Nanobody mutations against a bacterial PilZ domain-containing protein

The site on this bacterial PilZ domain-containing protein poses a mixed chemical problem. A binder has to cover strands where aromatic rings lie among small hydroxyl-bearing side chains, while also accommodating a loop of glycine, glutamate and leucine. The structures and binding outcomes here are all computed predictions, with no experimental measurement behind them.

Target sequence: MLREKRRFTRVEINLFVSIYLYQIETYRTGWLANISTGGCFLPLDGEFTVGEECHLTITVGEGLETDTFSVSGQVVRIDSSGVGIQFHNDSEQQNQKLEKIISQHASSS

Starting nanobody (VHH): QVQLQESGGGLVQAGGSLRLSCAASGRTSGIFRMGWFRQAPGTEREFVAAIDTGSGSTYYADSVKGRFTISIDKAKNTVYLQMNSLKPEDTAVYYCAALRAEPFRPPKKYWGQGTQVTVSS

Predicted structure:
Amino acid sequence: MLREKRRFTRVEINLFVSIYLYQIETYRTGWLANISTGGCFLPLDGEFTVGEECHLTITVGEGLETDTFSVSGQVVRIDSSGVGIQFHNDSEQQNQKLEKIISQHASSS
Amino acid sequence: QVQLQESGGGLVQAGGSLRLSCAASGRTSGIFRMGWFRQAPGTEREFVAAIDTGSGSTYYADSVKGRFTISIDKAKNTVYLQMNSLKPEDTAVYYCAALRAEPFRPPKKYWGQGTQVTVSS
């Protein structure tokens, strides 16, 4: 369960991500479905386990001149459409960086 | 290890068209974006266009918007650059590039060897 108030709603976003799963020592790649300062959802299937620690590397920027944002987290939800990740270390600096990424890359619909 | 092979360059008159191709081979799993840079003599490489291999989202430099179209054939790991309404200032070596995912690290960028495009007035 995510924090209730003062946190931003999930925003649809289409950024490429690499997720490393520490327990099974493998990584997957995919595209974010949505993100907030506290977590994200990835429409990926496979062998995920609720509670598994992970490391996400999100590619930011358009074109071929890109940057990355890395964040550690934990699998908190698995359903037929994908996997939900809760981010660790929700410091003010991380939140500000995530807000900037969201504002620069979010698609509205 | 990714290998990129460009083709389709050549000489064309101003106002003409060319279509560039770039085929990726080798370790192509994990490539999520492909595209083109160009470099004229005495200048820095400049971004031209890119496409996301999964979503199909496209990106263009302002100087080519409306004239160039990038597309992809996912089955062949090949991207195309349709260049219309060519101008002498489009003369350059066009380089294919690909971004491949790396765990824990920024994506790795791979380059082709380039194909010459020359637009005569």
């Amino acid at each position: 369960m995510l924090r209730e108030k003062r946190r931003f709603t999930r925003v649809e976003i289409n950024l490429f991500v690499s997720i490393y799963l520490y327990q099974i020592e493998t990584y997957r790649t995919g595209w974010l479905a949505n993100i907030s300062t506290g977590g994200c959802f990835l429409p990926l299937d496979g062998e995920f386990t609720v509670g598994e620690e992970c490391h996400l590397t999100i590619t930011v920027g358009e074109g071929l001149e890109t940057d990355t944002f890395s964040v550690s987290g934990q699998v908190v939800r698995i359903d037929s459409s994908g996997v939900g990740i809760q981010f660790h270390n929700d410091s003010e600096q991380q939140n500000q960086k995530l807000e900037k990424i969201i504002s620069q890359h979010a698609s509205s619909s | 290890q990714v290998q990129l092979q460009e083709s389709g360059g050549g000489l064309v008159q101003a106002g003409g068209s060319l279509r560039l191709s770039c085929a990726a081979s080798g370790r192509t799993s994990g490539i999520f974006r492909m595209g083109w840079f160009r470099q004229a003599p005495g200048t820095e490489r400049e971004f031209v266009a890119a496409i996301d291999t999964g979503s199909g989202s496209t990106y263009y430099a302002d100087s080519v918007k409306g004239r160039f179209t990038i597309s992809i054939d996912k089955a062949k790991n090949t991207v195309y650059l349709q260049m219309n309404s060519l101008k002498p200032e489009d003369t350059a070596v066009y380089y294919c590039a690909a971004l491949r995912a790396e765990p824990f690290r920024p994506p790795k960028k791979y380059w082709g060897q380039g194909t010459q495009v020359t637009v005569s007035s």

Numbering is sequential along each chain and follows no antibody scheme. Each mutation is made in the binder and judged against the parent sequence, meaning the best design so far.

1. A change is made to the binder: Ser57Thr. The predicted outcome for binding is essentially no change. This CDR2 serine only grazes target Asn14, and threonine finds no lasting contact, so the extra methyl group appears to have little to act on. The parent sequence stays.

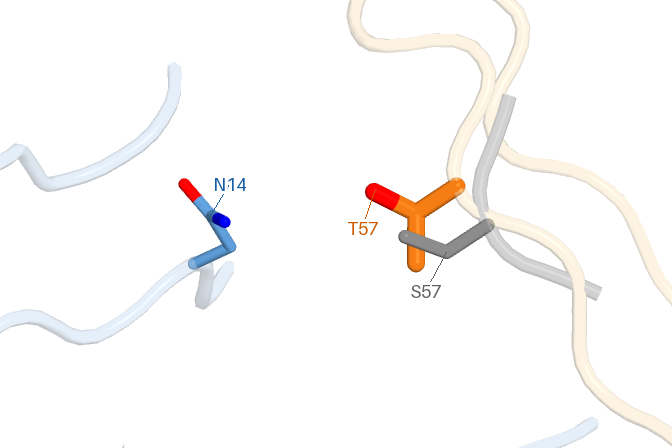
Ser57Thr near target Asn14, with the old side chain gray, the new one orange and the target blue. Here and below, any dashes link polar atoms that lie close in one sampled model; the text counts only contacts that most of the models share.

2. As a result of Ala50Met, predicted affinity decreases. Either residue at this CDR2 position rests against target Gly63 and Leu64, but the surroundings shift. Binder Arg33 loses its packing with that leucine and binder Phe47 leaves both loop residues, while binder Ala97, Lys109 and Trp111 pick up the leucine. The longer side chain probably pushes the loop out of its preferred seat. Alanine is kept.

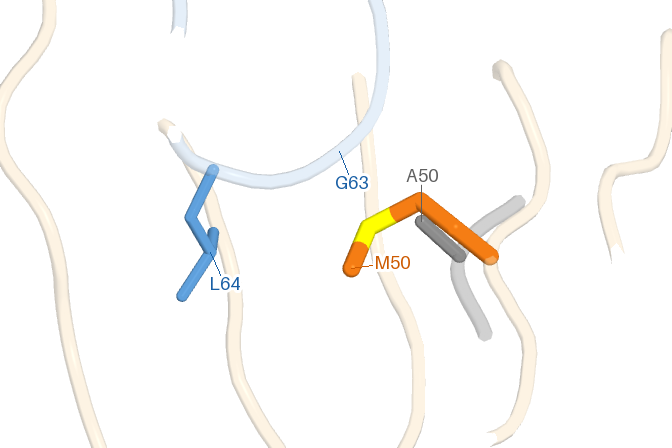
Ala50Met beside target Gly63 and Leu64.

3. In mutant Ala97Tyr, modelled target binding is greatly diminished. The alanine, at the start of CDR3, lies just within reach of target Leu64. With tyrosine, the complex cannot be placed reliably. A lack of room for the ring is plausible, though there are no dependable contacts to confirm it. The mutation is dropped.

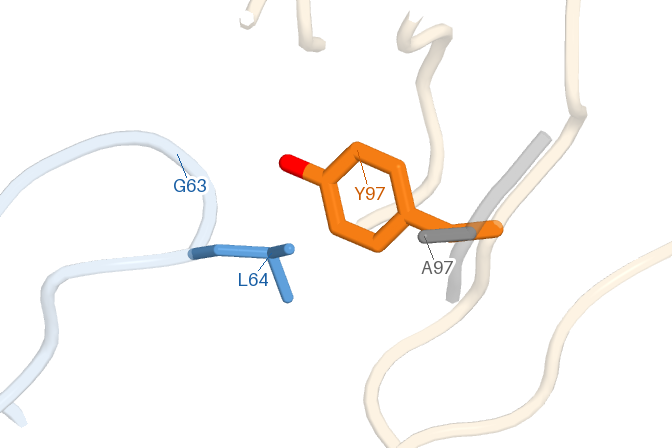
Ala97Tyr with target Gly63 and Leu64.

4. The Phe32Val variant is predicted to be a much worse binder than the parent sequence. In CDR1, the phenylalanine lies against target Phe16, Trp31 and Thr59, a largely aromatic patch on the strands. The valine design has no trustworthy binding arrangement, perhaps because a short, branched side chain cannot span this patch. Phenylalanine stays.

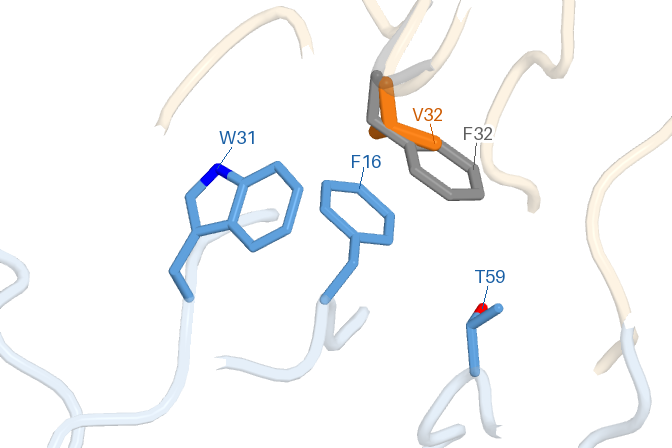
Phe32Val laid onto the earlier design's pose, with target Phe16, Trp31 and Thr59.

5. The computed effect of Arg33Lys on binding is negative. This CDR1 arginine hydrogen-bonds to the backbone of target Gly61 and Gly63 and leans on target Leu64. Lysine retains the charge and the other interactions but loses the Gly61 bond, suggesting that the broad guanidinium group bridges the loop better than an amine. Binder Phe47 and Tyr59 also lose packing on target Leu64 and Gly63, respectively, while binder Pro107 gains it on target Thr66. Arginine is retained.

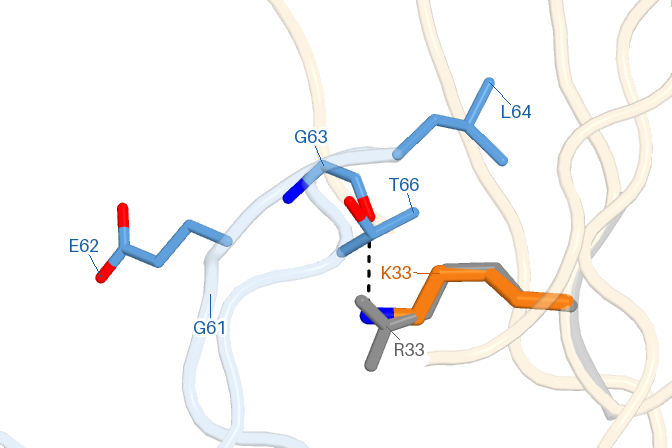
Arg33Lys at the target loop, including Gly61, Gly63 and Leu64.

6. The binder receives Phe104Leu, and the predicted outcome is an improvement. The CDR3 phenylalanine contacts target Tyr20, Tyr22 and His55. Leucine keeps the strand residues Tyr20 and His55 and gives up Tyr22. It may fit between the rings more comfortably, but no new contact explains the gain. This design becomes the parent sequence.

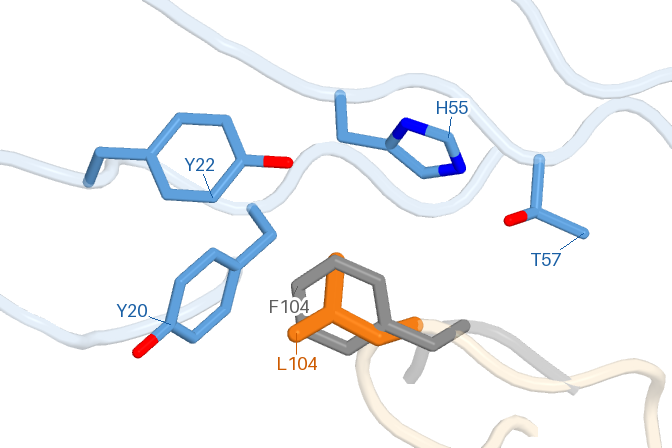
Phe104Leu among target Tyr20, Tyr22, His55 and Thr57.

7. With Pro106Ala, computed affinity holds. In the current parent sequence, this CDR3 proline only brushes target Thr57 and Thr68, whereas alanine settles against Thr68. The proline ring seems dispensable here, and the closer contact brings no clear advantage. The mutation is not carried forward.

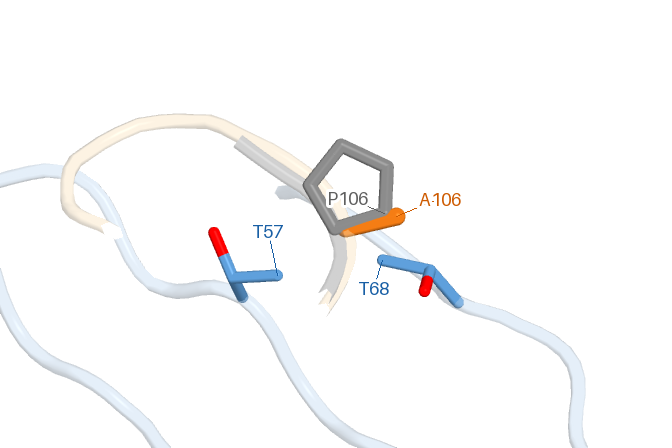
Pro106Ala near target Thr57 and Thr68.

8. For mutant Phe32Arg, predicted target binding is sharply diminished. The ring that covers target Phe16, Trp31 and Thr59 gives way to a flexible, charged side chain, and no reliable complex emerges. Arginine can stack on aromatic rings, but here that apparently cannot replace the fit of phenylalanine. The parent sequence is unchanged.

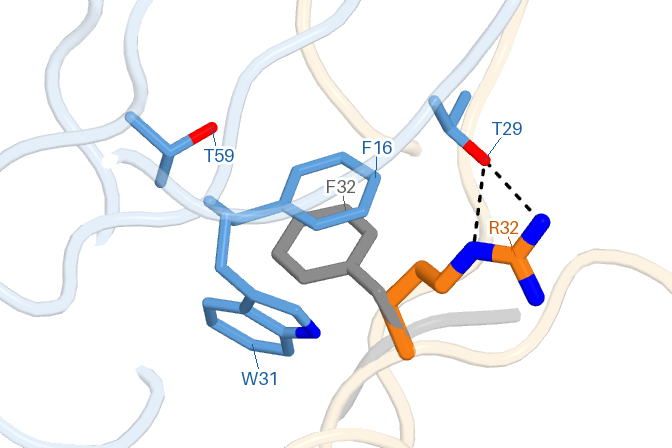
Phe32Arg with target Phe16, Thr29, Trp31 and Thr59.

9. In the model, the Ala101Leu variant looks like a far worse binder than the parent sequence. The methyl group of this CDR3 alanine sits against target Phe16, while the leucine design has no well-defined bound position. A larger hydrophobic group might seem suited to an aromatic neighbour, but the space is probably too tight. Alanine remains.

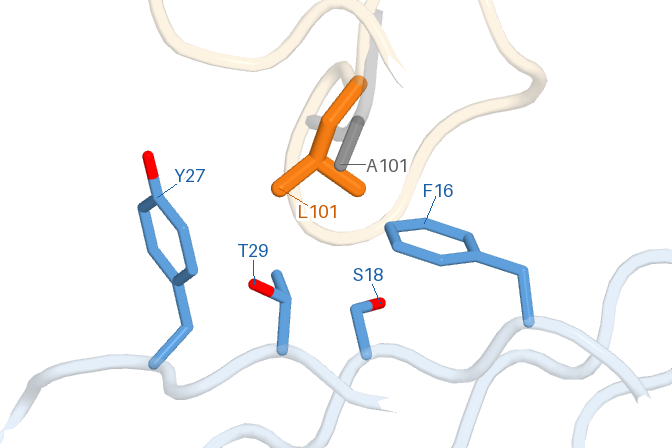
Ala101Leu near target Phe16, Ser18, Tyr27 and Thr29.

10. The predicted effect of Pro107Leu on binding is strongly negative. Both residues contact target Thr68 from CDR3, and the visible loss lies elsewhere, in the hydrogen bond from binder Ser55 to target Asn14. That hardly explains so large a decline. Proline restricts the backbone and may hold CDR3 in a useful shape. It is kept.

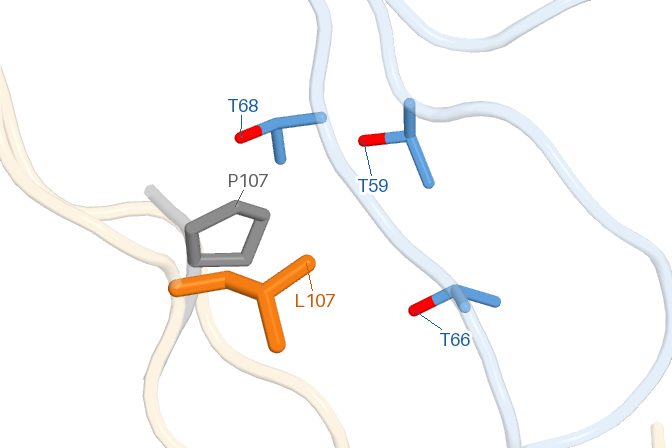
Pro107Leu beside target Thr59, Thr66 and Thr68.

11. The change is Leu104Trp, and the computed outcome for binding is a decline. Tryptophan keeps leucine's contacts with target Tyr20 and His55 and adds target Tyr22. A backbone hydrogen bond also appears between binder Glu102 and target Tyr27. These gains do not explain the result, although, as with phenylalanine, a rigid aromatic group may fit this patch less well. Leucine stays.

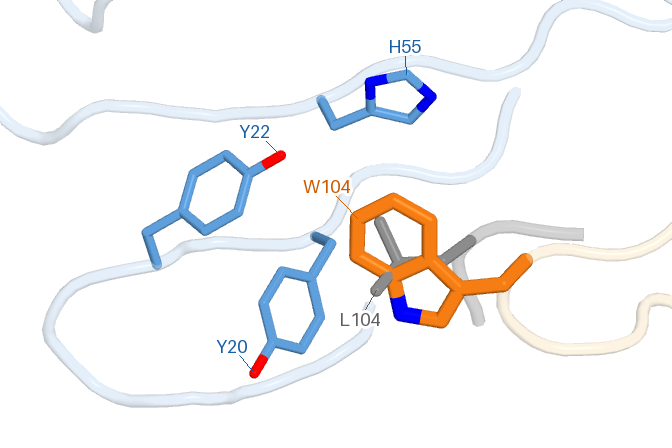
Leu104Trp among target Tyr20, Tyr22 and His55.

12. As a result of Ser55Ile, predicted affinity increases. The CDR2 serine hydrogen-bonds to target Asn14, whereas isoleucine lies against both Asn14 and target Trp31. A bond from binder Ser57 to the same asparagine, present in the parent's model, also disappears. Nonpolar contact with the tryptophan probably outweighs hydrogen bonds for which water can compete. This design, which also carries Phe104Leu, becomes the parent sequence.

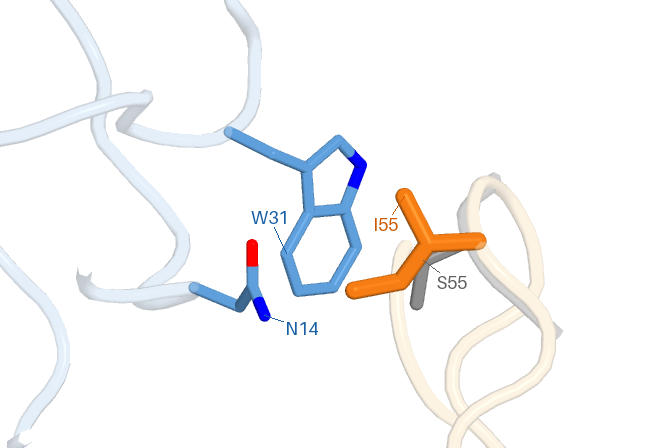
Ser55Ile beside target Asn14 and Trp31.

13. In mutant Leu99Asn, modelled target binding is diminished. The CDR3 leucine makes a hydrophobic contact with target Leu64, while asparagine only skims target Gly63, Leu64 and Thr66. Its polar amide seems to give up the leucine pairing without finding a hydrogen bond in return. The mutation is discarded.

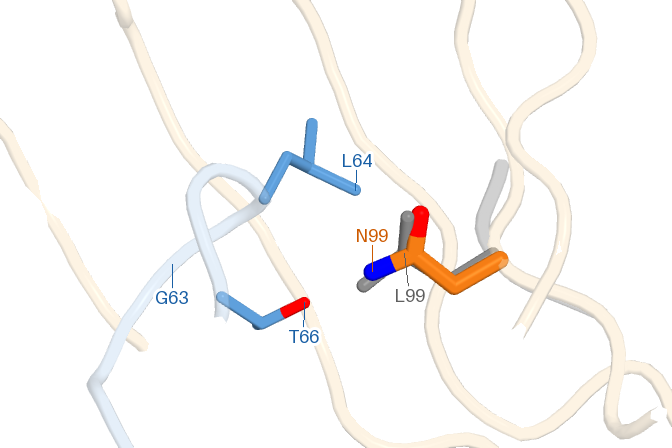
Leu99Asn near target Gly63, Leu64 and Thr66.

14. The Asp52Ala variant is expected to bind far less well than the parent sequence. This CDR2 aspartate presses against target Trp31, which alanine scarcely reaches. The lost packing may account for part of the drop. The carboxylate might also help organize CDR2, though the target contacts cannot show this. Aspartate is retained.

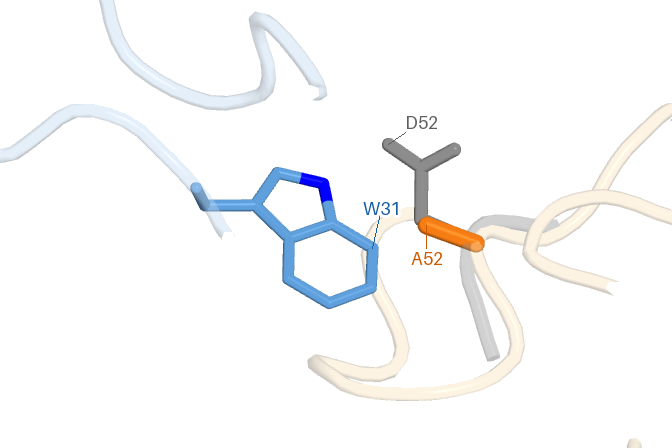
Asp52Ala next to target Trp31.

15. The effect of Phe32Ser on predicted binding is severely negative. Serine still meets target Phe16 but loses phenylalanine's contacts with target Trp31 and Thr59. A small polar group probably leaves too much of this patch uncovered. The parent sequence stands.

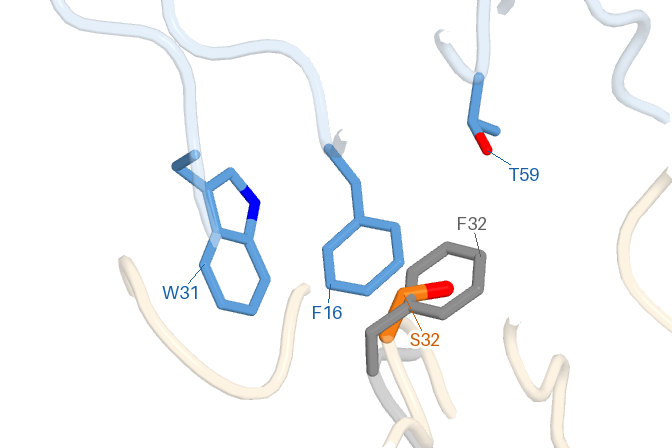
Phe32Ser with target Phe16, Trp31 and Thr59.

16. Phe32Leu is introduced, and the predicted outcome for binding is a large decline. Leucine preserves hydrophobic character, yet the packing against target Phe16, Trp31 and Thr59 gives way to an uncertain arrangement. Together with the valine, arginine and serine results, this suggests that the patch needs the size and flat face of the ring. Phenylalanine is kept.

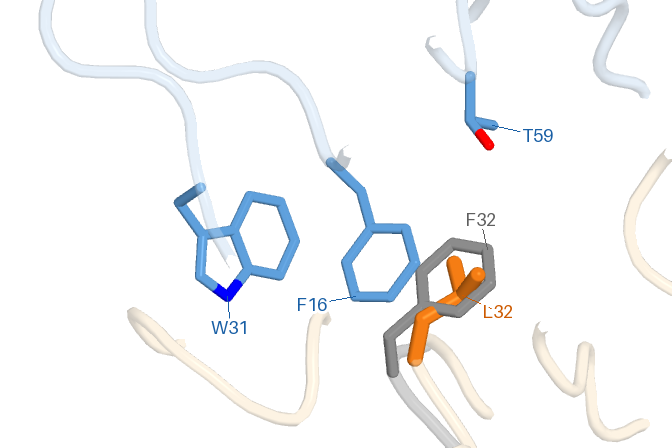
Phe32Leu beside target Phe16, Trp31 and Thr59.

17. Following Leu104Arg, computed affinity holds about level. Arginine maintains the contacts with target Tyr20 and His55 and reaches target Tyr22, while binder Pro107 loses its packing on target Thr68. The long, flexible chain may stand in for leucine, and the position appears to tolerate a charge. With no clear gain, leucine stays.

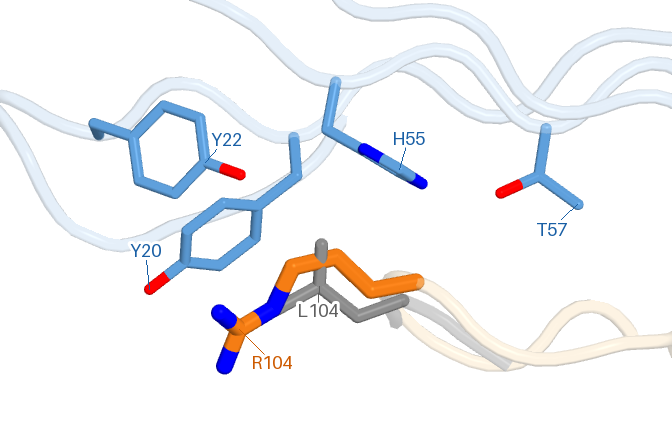
Leu104Arg among target Tyr20, Tyr22, His55 and Thr57.

18. For mutant Leu104Gly, predicted target binding is reduced. Removing the side chain gives up target Tyr20 and His55, leaving only a glancing contact with target Tyr27. The position seems to need a side chain to cover those rings, and glycine may also loosen CDR3. The mutation is not adopted.

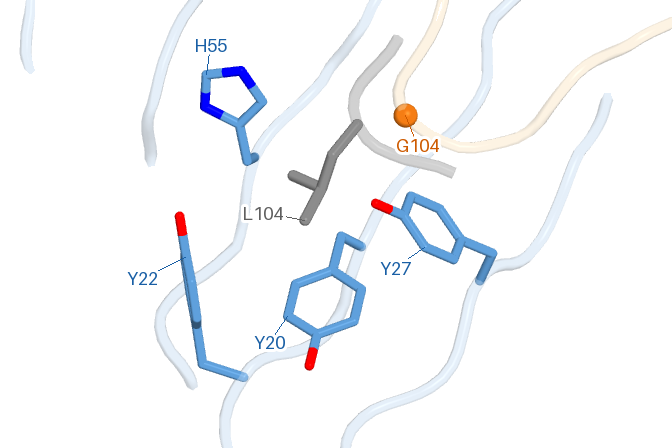
Leu104Gly with target Tyr20, Tyr22, Tyr27 and His55.

19. By prediction, the Leu99Tyr variant looks like a much worse binder than the parent sequence. Tyrosine keeps leucine's contact with target Leu64 and adds a hydrogen bond to its backbone, along with packing and a hydrogen bond at target Thr66. These contacts do not explain the loss. The larger ring may strain the fit around the loop, or its hydroxyl may be costly to bury. Leucine is retained.

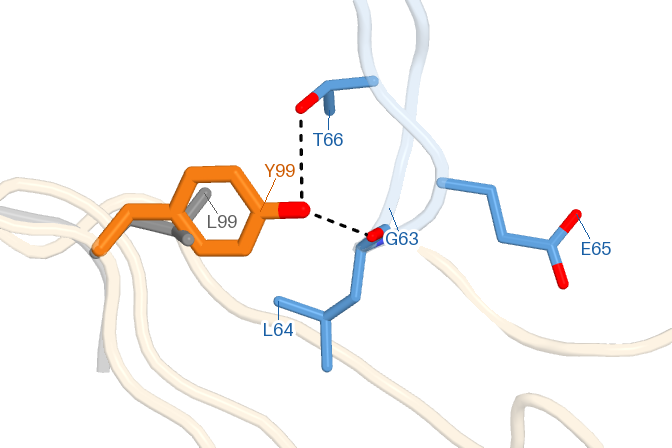
Leu99Tyr beside target Gly63, Leu64, Glu65 and Thr66.

The best design overall is Ser55Ile+Phe104Leu. It is predicted to bind better than the starting nanobody, and its interface is modelled with moderate confidence.

Final sequence: QVQLQESGGGLVQAGGSLRLSCAASGRTSGIFRMGWFRQAPGTEREFVAAIDTGIGSTYYADSVKGRFTISIDKAKNTVYLQMNSLKPEDTAVYYCAALRAEPLRPPKKYWGQGTQVTVSS

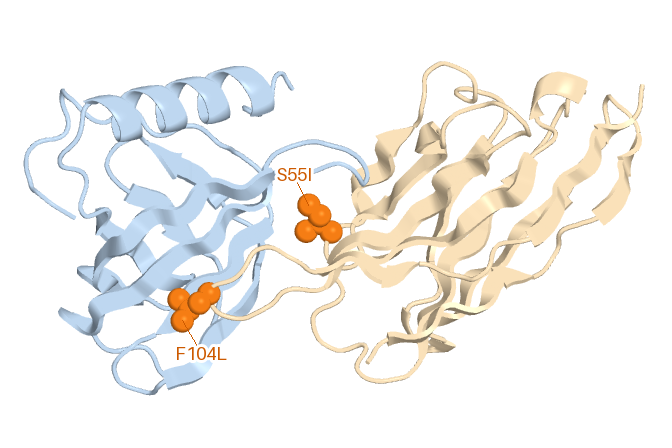
The whole final complex, with the target pale blue, the binder pale orange and the Ser55Ile+Phe104Leu side chains as orange spheres.

On the target's strands, the predictions favor closely matched shapes. Binder position 32 wants phenylalanine across target Phe16, Trp31 and Thr59, with a small alanine at binder 101 also meeting Phe16. Target Trp31 is further served by binder Asp52 and by nonpolar isoleucine at binder 55. Against target Tyr20 and His55, binder 104 does best with leucine or arginine, and less well with a large aromatic ring or no side chain.

At the target loop around Leu64, the predictions favor binder Arg33 for backbone hydrogen bonds, Leu99 for hydrophobic contact and small alanines at 50 and 97. Binder Phe37, Phe47 and Tyr59 also line this loop, and binder Lys109 bonds to its backbone and forms a salt bridge with target Glu65, though no mutation tests these positions. Proline is preferred at binder 107, while binder 57 and 106 tolerate the small changes tried. The changes to avoid in the binder are added bulk at 50, 97, 99 or 101, a polar residue at 99, trimming Asp52, and replacing Phe32, Arg33 or Pro107. Extra contacts alone are a poor guide to predicted affinity at this site.